# Minibinder variants against DinB

The target was the damage-inducible protein DinB from Cytophagales.

Target sequence: MINTIDKLGAYNVWANETLLRHLDGLVANGATIPANVLRLFSHVLNAQSIWIGRLTGTPSPVKVWQEHDLAGLNYWHEQSTARFYGLAAAADETELHRLISYTNSVGESFTSQVSDIFTHLPIHGNYHRGQVAIKLREQGLEPINTDYITYCRELSAKAQAADVPSL

Starting binder: GWEAQKARLRKILHEYMREIAPLLKQLRKARKEGDKAESEKLIAQLEDLLSKAGEVADDPGASAKEWAELDKMFDEFNALKN

A model of the two together, with the target as the first chain:
């Protein structure tokens, strides 16, 4: 049986790493990353820290739309992406059914099931990473594909290459 | 419920943006005058308000015109902060 939450978590690690390495490459080749790209990807990474805080009962070290430069994006990716996946991968059935009550930054209160949170964050990341791709193209910069099905195709290609006998 | 929450959130976006605009002008003045204490105070206030406005603009959502103005406010803040 395929664990969809685990696979979505692994996808999210790949997707954030893929976009971040692409942005590093653009800068290494002399590009300036557009401010709205930095803003959107900052939001993706900030949301990870905020949801980790809600899941673990700890305050978030960042605000939801706090802006980071490229070094900050690298830092908050390192602090949050693998950690969020670790929570999703370790969750048992009791944890997945747990309800979390929380208040957003403007004082509105919500209750969400933990399994929905683990599903939400990779999808939320995909939503905004799609916006990043458009913003890069609008500035004449190369976009990068971080869609879920592309990840699945790359996994299949890697598995097939590993099965090819040495010549 | 959610519909009532959405209605409340939509009402306050413009209130946040009206609060942000004069604070950006004050931060520009404080930076130009070298007033470090006032600048630090205004930076903290603006980070909080911009993050709140972004949250409302993203969910339940904002018009293209509202987003364009908010992005401009973010850009000005980042220029003044650095």
């Amino acid at each position: 049986m395929i664990n969809t939450i685990d696979k979505l978590g692994a996808y999210n690690v790949w997707a954030n790493e893929t976009l971040l390495r692409h942005l590093d490459g653009l800068v290494a080749n002399g590009a300036t990353i557009p401010a709205n790209v930095l803003r959107l990807f900052s939001h993706v990474l900030n949301a990870q820290s905020i949801w980790i805080g809600r899941l673990t009962g700890t305050p978030s070290p960042v605000k939801v739309w706090q802006e980071h430069d490229l070094a900050g994006l690298n830092y908050w990716h390192e602090q949050s992406t693998a950690r969020f996946y670790g929570l999703a991968a370790a969750a048992d059935e009791t944890e997945l059914h747990r309800l979390i009550s929380y208040t957003n930054s403007v004082g509105e209160s919500f209750t969400s099931q933990v399994s929905d949170i683990f599903t939400h964050l990779p999808i939320h990341g995909n939503y905004h990473r799609g916006q990043v791709a458009i913003k890069l193209r609008e500035q004449g910069l190369e976009p990068i594909n971080t869609d879920y099905i592309t990840y699945c195709r790359e996994l299949s290609a890697k598995a097939q290459a590993a099965d090819v006998p040495s010549l | 419920g959610w519909e009532a929450q959405k209605a409340r959130l939509r009402k306050i976006l413009h209130e946040y943006m009206r609060e942000i605009a004069p604070l950006l002008k004050q931060l520009r003045k404080a930076r130009k005058e070298g007033d470090k204490a006032e600048s630090e105070k205004l930076i903290a206030q603006l980070e909080d308000l911009l993050s709140k406005a972004g949250e409302v603009a993203d969910d339940p959502g904002a018009s293209a015109k509202e987003w364009a103005e908010l992005d401009k406010m973010f850009d000005e803040f980042n220029a003044l902060k650095n």

All structures and binding outcomes here were predicted by computation, and none came from an assay.

## 1. Positions 5, 51, 52, 78

Under the binder mutations glutamine 5 to histidine, serine 51 to tryptophan, lysine 52 to threonine and asparagine 78 to lysine, predicted affinity fell. Ser51 had hydrogen-bonded to the backbone of target Val64 and Trp65, whereas Trp51, perhaps too bulky, bonded only to Trp65. Thr52 scarcely reached target Ser105 and Val106, where lysine had rested. The starting design remained the incumbent.

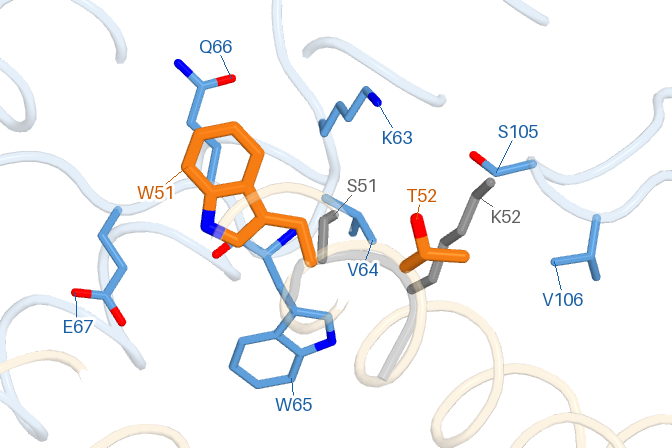
Serine 51 to tryptophan and lysine 52 to threonine (old gray, new orange) near target Val64, Trp65, Ser105 and Val106 (blue). In every panel, a dashed line is a polar contact in that particular model; some don't hold up in repeat predictions, and the text doesn't count them.

## 2. Positions 5, 78

The computed effect of glutamine 5 to lysine with asparagine 78 to serine was neutral. Lys5 lost glutamine's hydrogen bond to target Glu108, while Ser78 kept one to target Glu67 and added one to Arg39. Gains and losses apparently balanced, and the incumbent stayed.

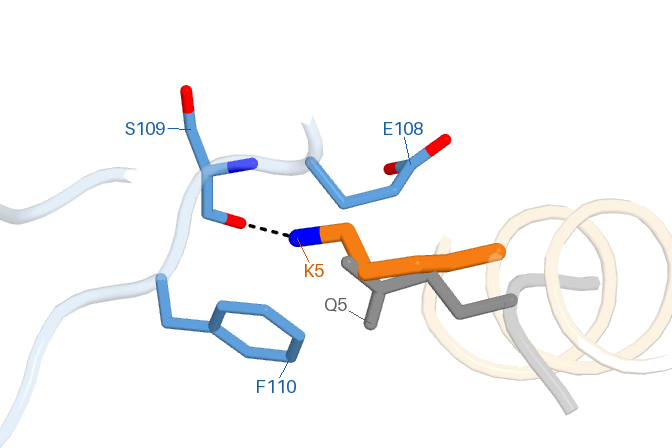
Glutamine 5 to lysine beside target Glu108, Ser109 and Phe110.

## 3. Positions 5, 51, 58, 78

With glutamine 5 to lysine, serine 51 to aspartate, aspartate 58 to glutamate and asparagine 78 to serine present, the binder's modelled hold tightened. Only Asp51 and Glu58, both on helix 2, distinguished this design from variant 2. Asp51 preserved serine's bonds to the target backbone. Asp58 had lain against target Trp65, but Glu58, one methylene longer, hydrogen-bonded to target His43, His124 and His128, a plausible source of the gain. All four mutations were carried forward.

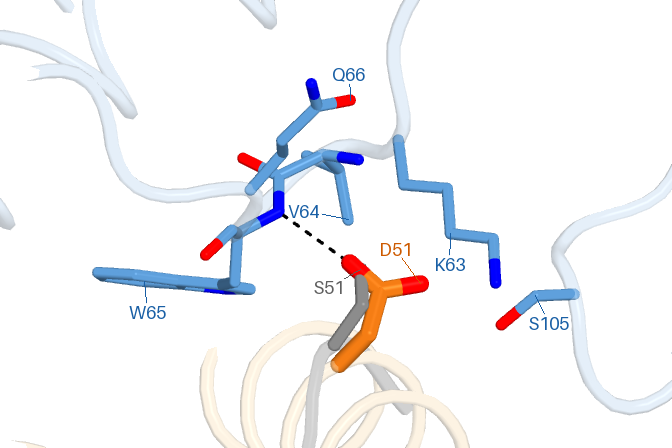
Serine 51 to aspartate beside target Lys63, Val64 and Trp65.

## 4. Position 16

What tyrosine 16 to leucine did was boost predicted binding, and it joined the incumbent. Tyr16, on helix 1, had packed against target Val106, which leucine only grazed. No new contact appeared to explain the improvement.

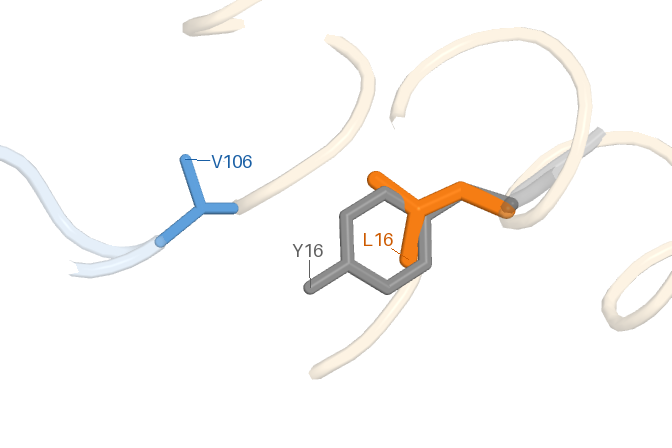
Tyrosine 16 to leucine near target Val106.

## 5. Position 74

Under phenylalanine 74 to isoleucine, computed affinity went down. The ring on helix 3 had touched target Arg39 and Trp65, but isoleucine reached only Arg39. Binder Trp67, Asp75 and Ser78 also lost interactions, suggesting that the ring helped seat this helix.

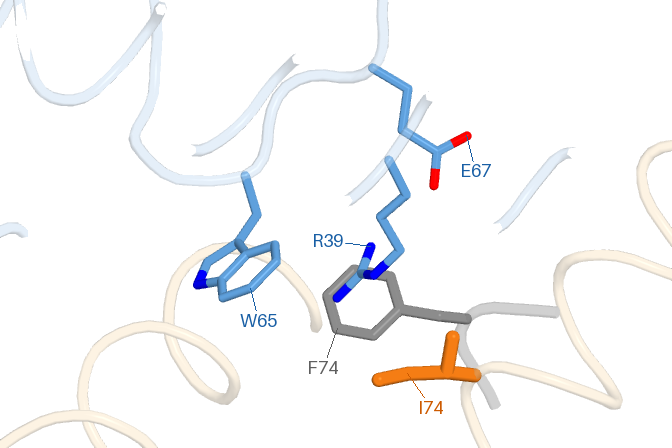
Phenylalanine 74 to isoleucine near target Arg39, Trp65 and Glu67.

## 6. Positions 9, 48, 55, 58

The predicted effect of leucine 9 to serine, aspartate 48 to glutamate, glutamate 55 to tyrosine and glutamate 58 to aspartate was strongly unfavorable. Ser9 made no stable contact, and Glu48 and Tyr55 gave up salt bridges to target Lys63 and Arg54, respectively. Asp58, probably too short for the target histidines, returned to target Trp65.

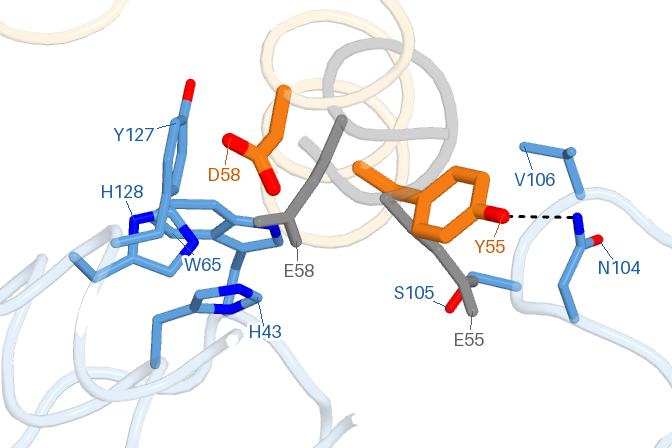
Glutamate 55 to tyrosine and glutamate 58 to aspartate near target His43, Trp65, Asn104 and His128.

## 7. Positions 48, 55, 58, 71

With aspartate 48 to serine, glutamate 55 to glutamine, glutamate 58 to aspartate and aspartate 71 to lysine, the expected hold loosened greatly. The binder could not be placed reliably, so its new contacts were unknown. The acids that had engaged target Lys63, Arg54 and the histidines were all removed or shortened, a possible cause.

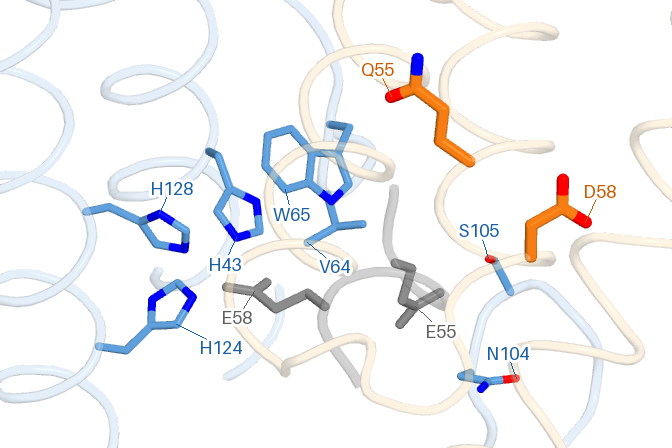
Glutamate 58 to aspartate and glutamate 55 to glutamine, overlaid on the incumbent's pose, near target His43, Ser105, His124 and His128.

## 8. Positions 9, 15

In essence, leucine 9 to methionine with glutamate 15 to lysine boosted predicted binding. Leu9 had touched only target Glu108, whereas flexible Met9 also reached the hydrophobic Val106 and Phe110. Binder Trp2 regained target Phe110 as well. Position 15 had no lasting contact before or after, although its charge reversal may have contributed. Both mutations entered the incumbent.

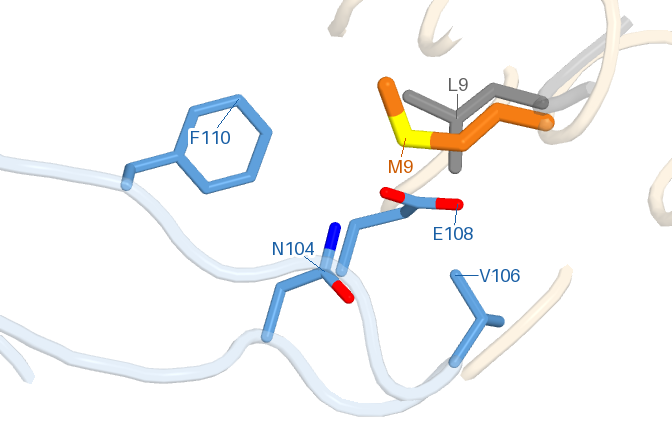
Leucine 9 to methionine among target Val106, Glu108 and Phe110.

## 9. Position 48

Under aspartate 48 to tryptophan, modelled affinity declined. The salt bridge to target Lys63 gave way to a glancing contact, implying that charge pairing mattered more here than hydrophobic bulk.

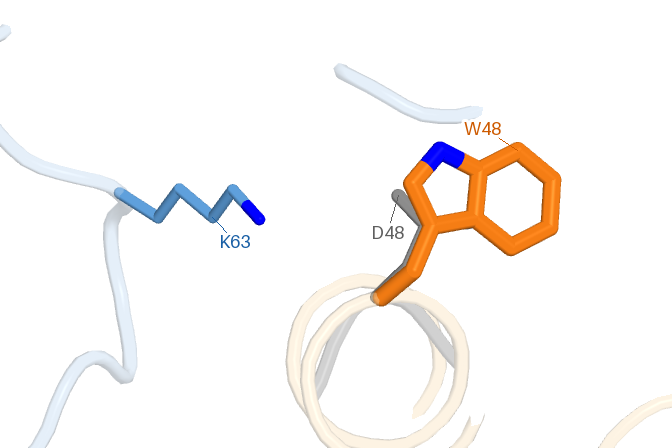
Aspartate 48 to tryptophan beside target Lys63.

## 10. Positions 8, 51, 58, 75

For arginine 8 to asparagine, aspartate 51 to arginine, glutamate 58 to threonine and aspartate 75 to glutamate, the computed effect was highly unfavorable. No dependable binding arrangement emerged. Arg8 and Asp75 had formed salt bridges with target Glu108 and Arg39. Threonine presumably could not reach the target histidines, and Arg51 may have repelled target Lys63, but no cause was isolated.

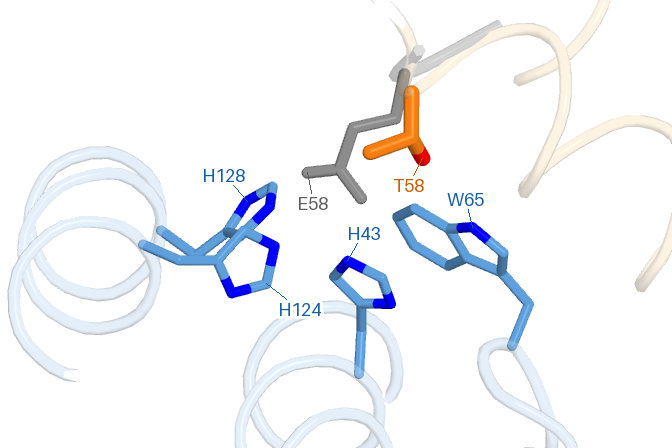
Glutamate 58 to threonine, overlaid on the incumbent's pose, near target His43, His124 and His128.

## 11. Positions 5, 51, 58, 81

With lysine 5 to arginine, aspartate 51 to serine, glutamate 58 to methionine and lysine 81 to phenylalanine in place, the predicted hold weakened sharply. The binder's placement was again uncertain. Methionine lacked the carboxylate that had bonded to the target histidines, and phenylalanine could not replace Lys81's salt bridge to target Glu67. Either may have mattered.

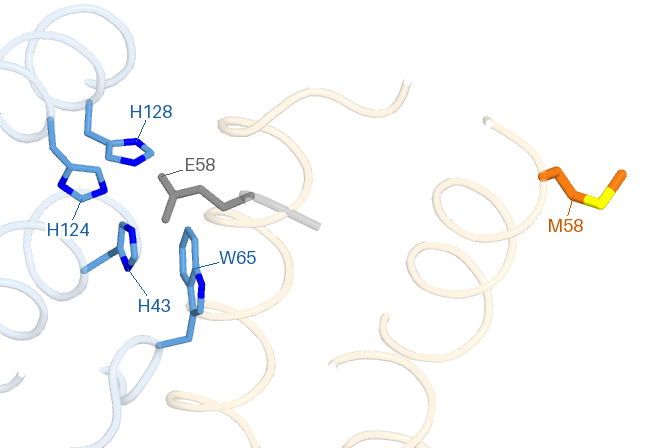
Glutamate 58 to methionine, superimposed on the incumbent's pose, near target His43, His124 and His128.

## 12. Positions 8, 9

What arginine 8 to methionine and methionine 9 to isoleucine did was reduce computed binding. Uncharged Met8 lost the salt bridge to target Glu108, while branched Ile9 touched that residue but no longer target Val106 or Phe110. Both losses plausibly weakened helix 1's attachment.

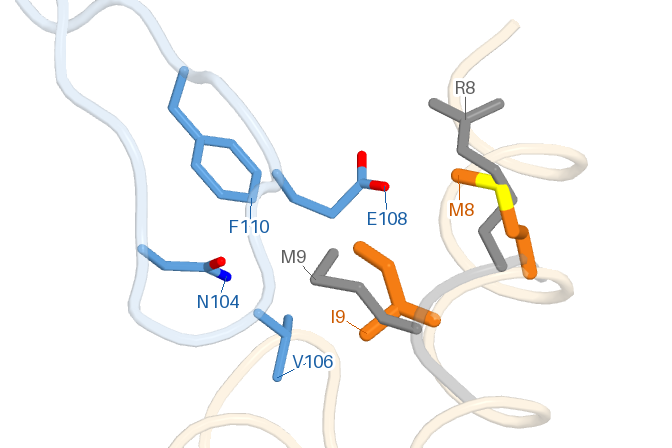
Methionine 9 to isoleucine and arginine 8 to methionine near target Val106, Glu108 and Phe110.

## 13. Positions 9, 51, 60, 78

Under methionine 9 to leucine, aspartate 51 to serine, proline 60 to lysine and serine 78 to glutamate, predicted affinity held about steady. Leu9 lost target Val106 and Phe110, while Ser51 kept the bonds to the target backbone. Lys60, in a loop, stayed unengaged. Glu78 formed a salt bridge with target Arg39 but approached the like-charged Glu67. New contacts from binder Asp59 may have offset the losses. The incumbent was retained.

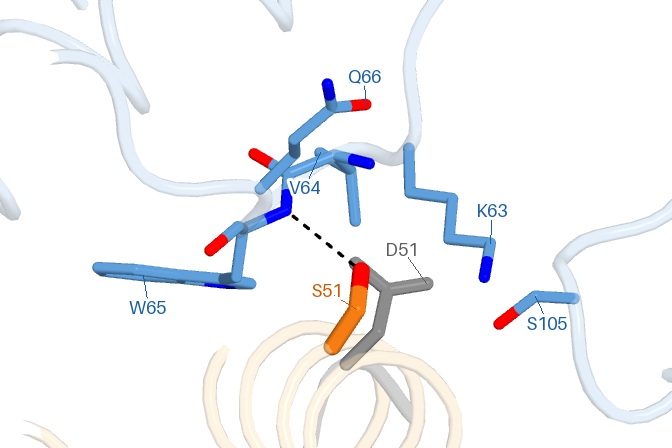
Aspartate 51 to serine beside target Lys63, Val64 and Trp65.

## 14. Positions 12, 51, 55, 74

The modelled effect of isoleucine 12 to valine, aspartate 51 to glutamate, glutamate 55 to aspartate and phenylalanine 74 to histidine was very unfavorable. Val12 still touched target Val106, but Glu51 lost the bonds to the target backbone, Asp55 the salt bridge to target Arg54, and His74 the contact with target Trp65. Both acid swaps preserved charge, suggesting that these interactions depended on length.

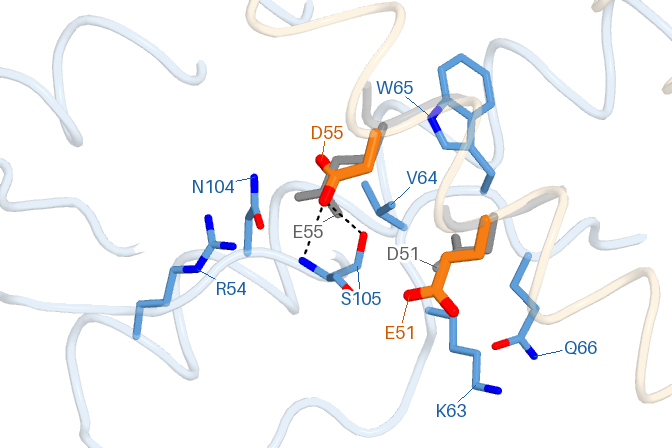
Aspartate 51 to glutamate and glutamate 55 to aspartate near target Arg54, Val64, Trp65 and Ser105.

## 15. Positions 2, 51

Given tryptophan 2 to phenylalanine and aspartate 51 to isoleucine, the expected hold loosened. Phe2 preserved the packing against target Phe110. The nonpolar Ile51 side chain could not hydrogen-bond to the target backbone, and binder Asp48 lost its salt bridge to target Lys63, making position 51 the likelier cause.

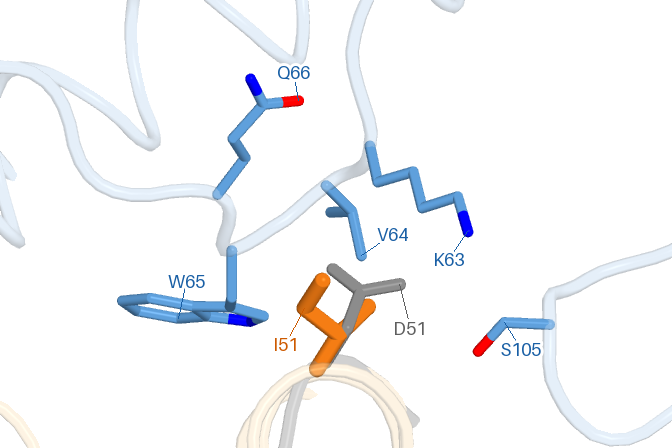
Aspartate 51 to isoleucine beside target Lys63, Val64 and Trp65.

## 16. Positions 5, 9, 48, 52

Together, lysine 5 to glutamate, methionine 9 to glutamate, aspartate 48 to glutamate and lysine 52 to glutamine greatly reduced predicted binding. Glu5 disengaged from target Glu108, Ser109 and Phe110, and Glu9 traded packing for probable repulsion from target Glu108. Glu48 merely brushed its former salt-bridge partner, target Lys63. Gln52 added a bond to the backbone of target Ser105, evidently too little to compensate.

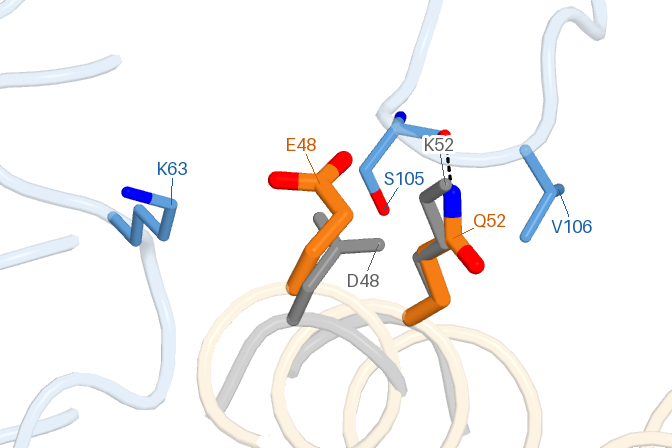
Lysine 52 to glutamine and aspartate 48 to glutamate near target Lys63, Ser105 and Val106.

## What the predictions favored

The best design was variant 8, which included the mutations of variants 3 and 4 and was predicted to bind far better than the start.

Final binder: GWEAKKARMRKILHKLMREIAPLLKQLRKARKEGDKAESEKLIAQLEDLLDKAGEVAEDPGASAKEWAELDKMFDEFSALKN

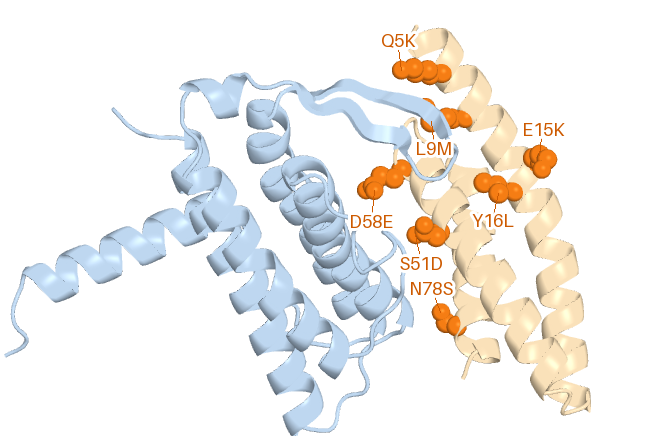
The final complex, with the target pale blue, the binder pale orange and side chains differing from the start as orange spheres.

On binder helix 2, the predictions favored polar side chains of particular lengths: Asp48 for target Lys63, aspartate or serine at 51 for the backbone of target Val64 and Trp65, Glu55 for target Arg54 and Ser105, and Glu58 for target His43, His124 and His128. Every variant replacing Glu55 or Glu58 fared far worse, although each carried other mutations.

On helix 1, they favored Arg8 opposite target Glu108 and hydrophobic residues at 2, 9 and 12 around target Val106 and Phe110. Methionine at 9 packed most broadly, though leucine was tolerated, and leucine outperformed tyrosine at 16. On helix 3, they favored Phe74 against target Arg39 and Trp65, with polar Asp75, Ser78 and Lys81 engaging target Arg39 and Glu67.

The predictions argued against acids facing target Glu108, bulky or nonpolar residues at binder positions 48 and 51, isoleucine at 74, and treating aspartate and glutamate as interchangeable on helix 2.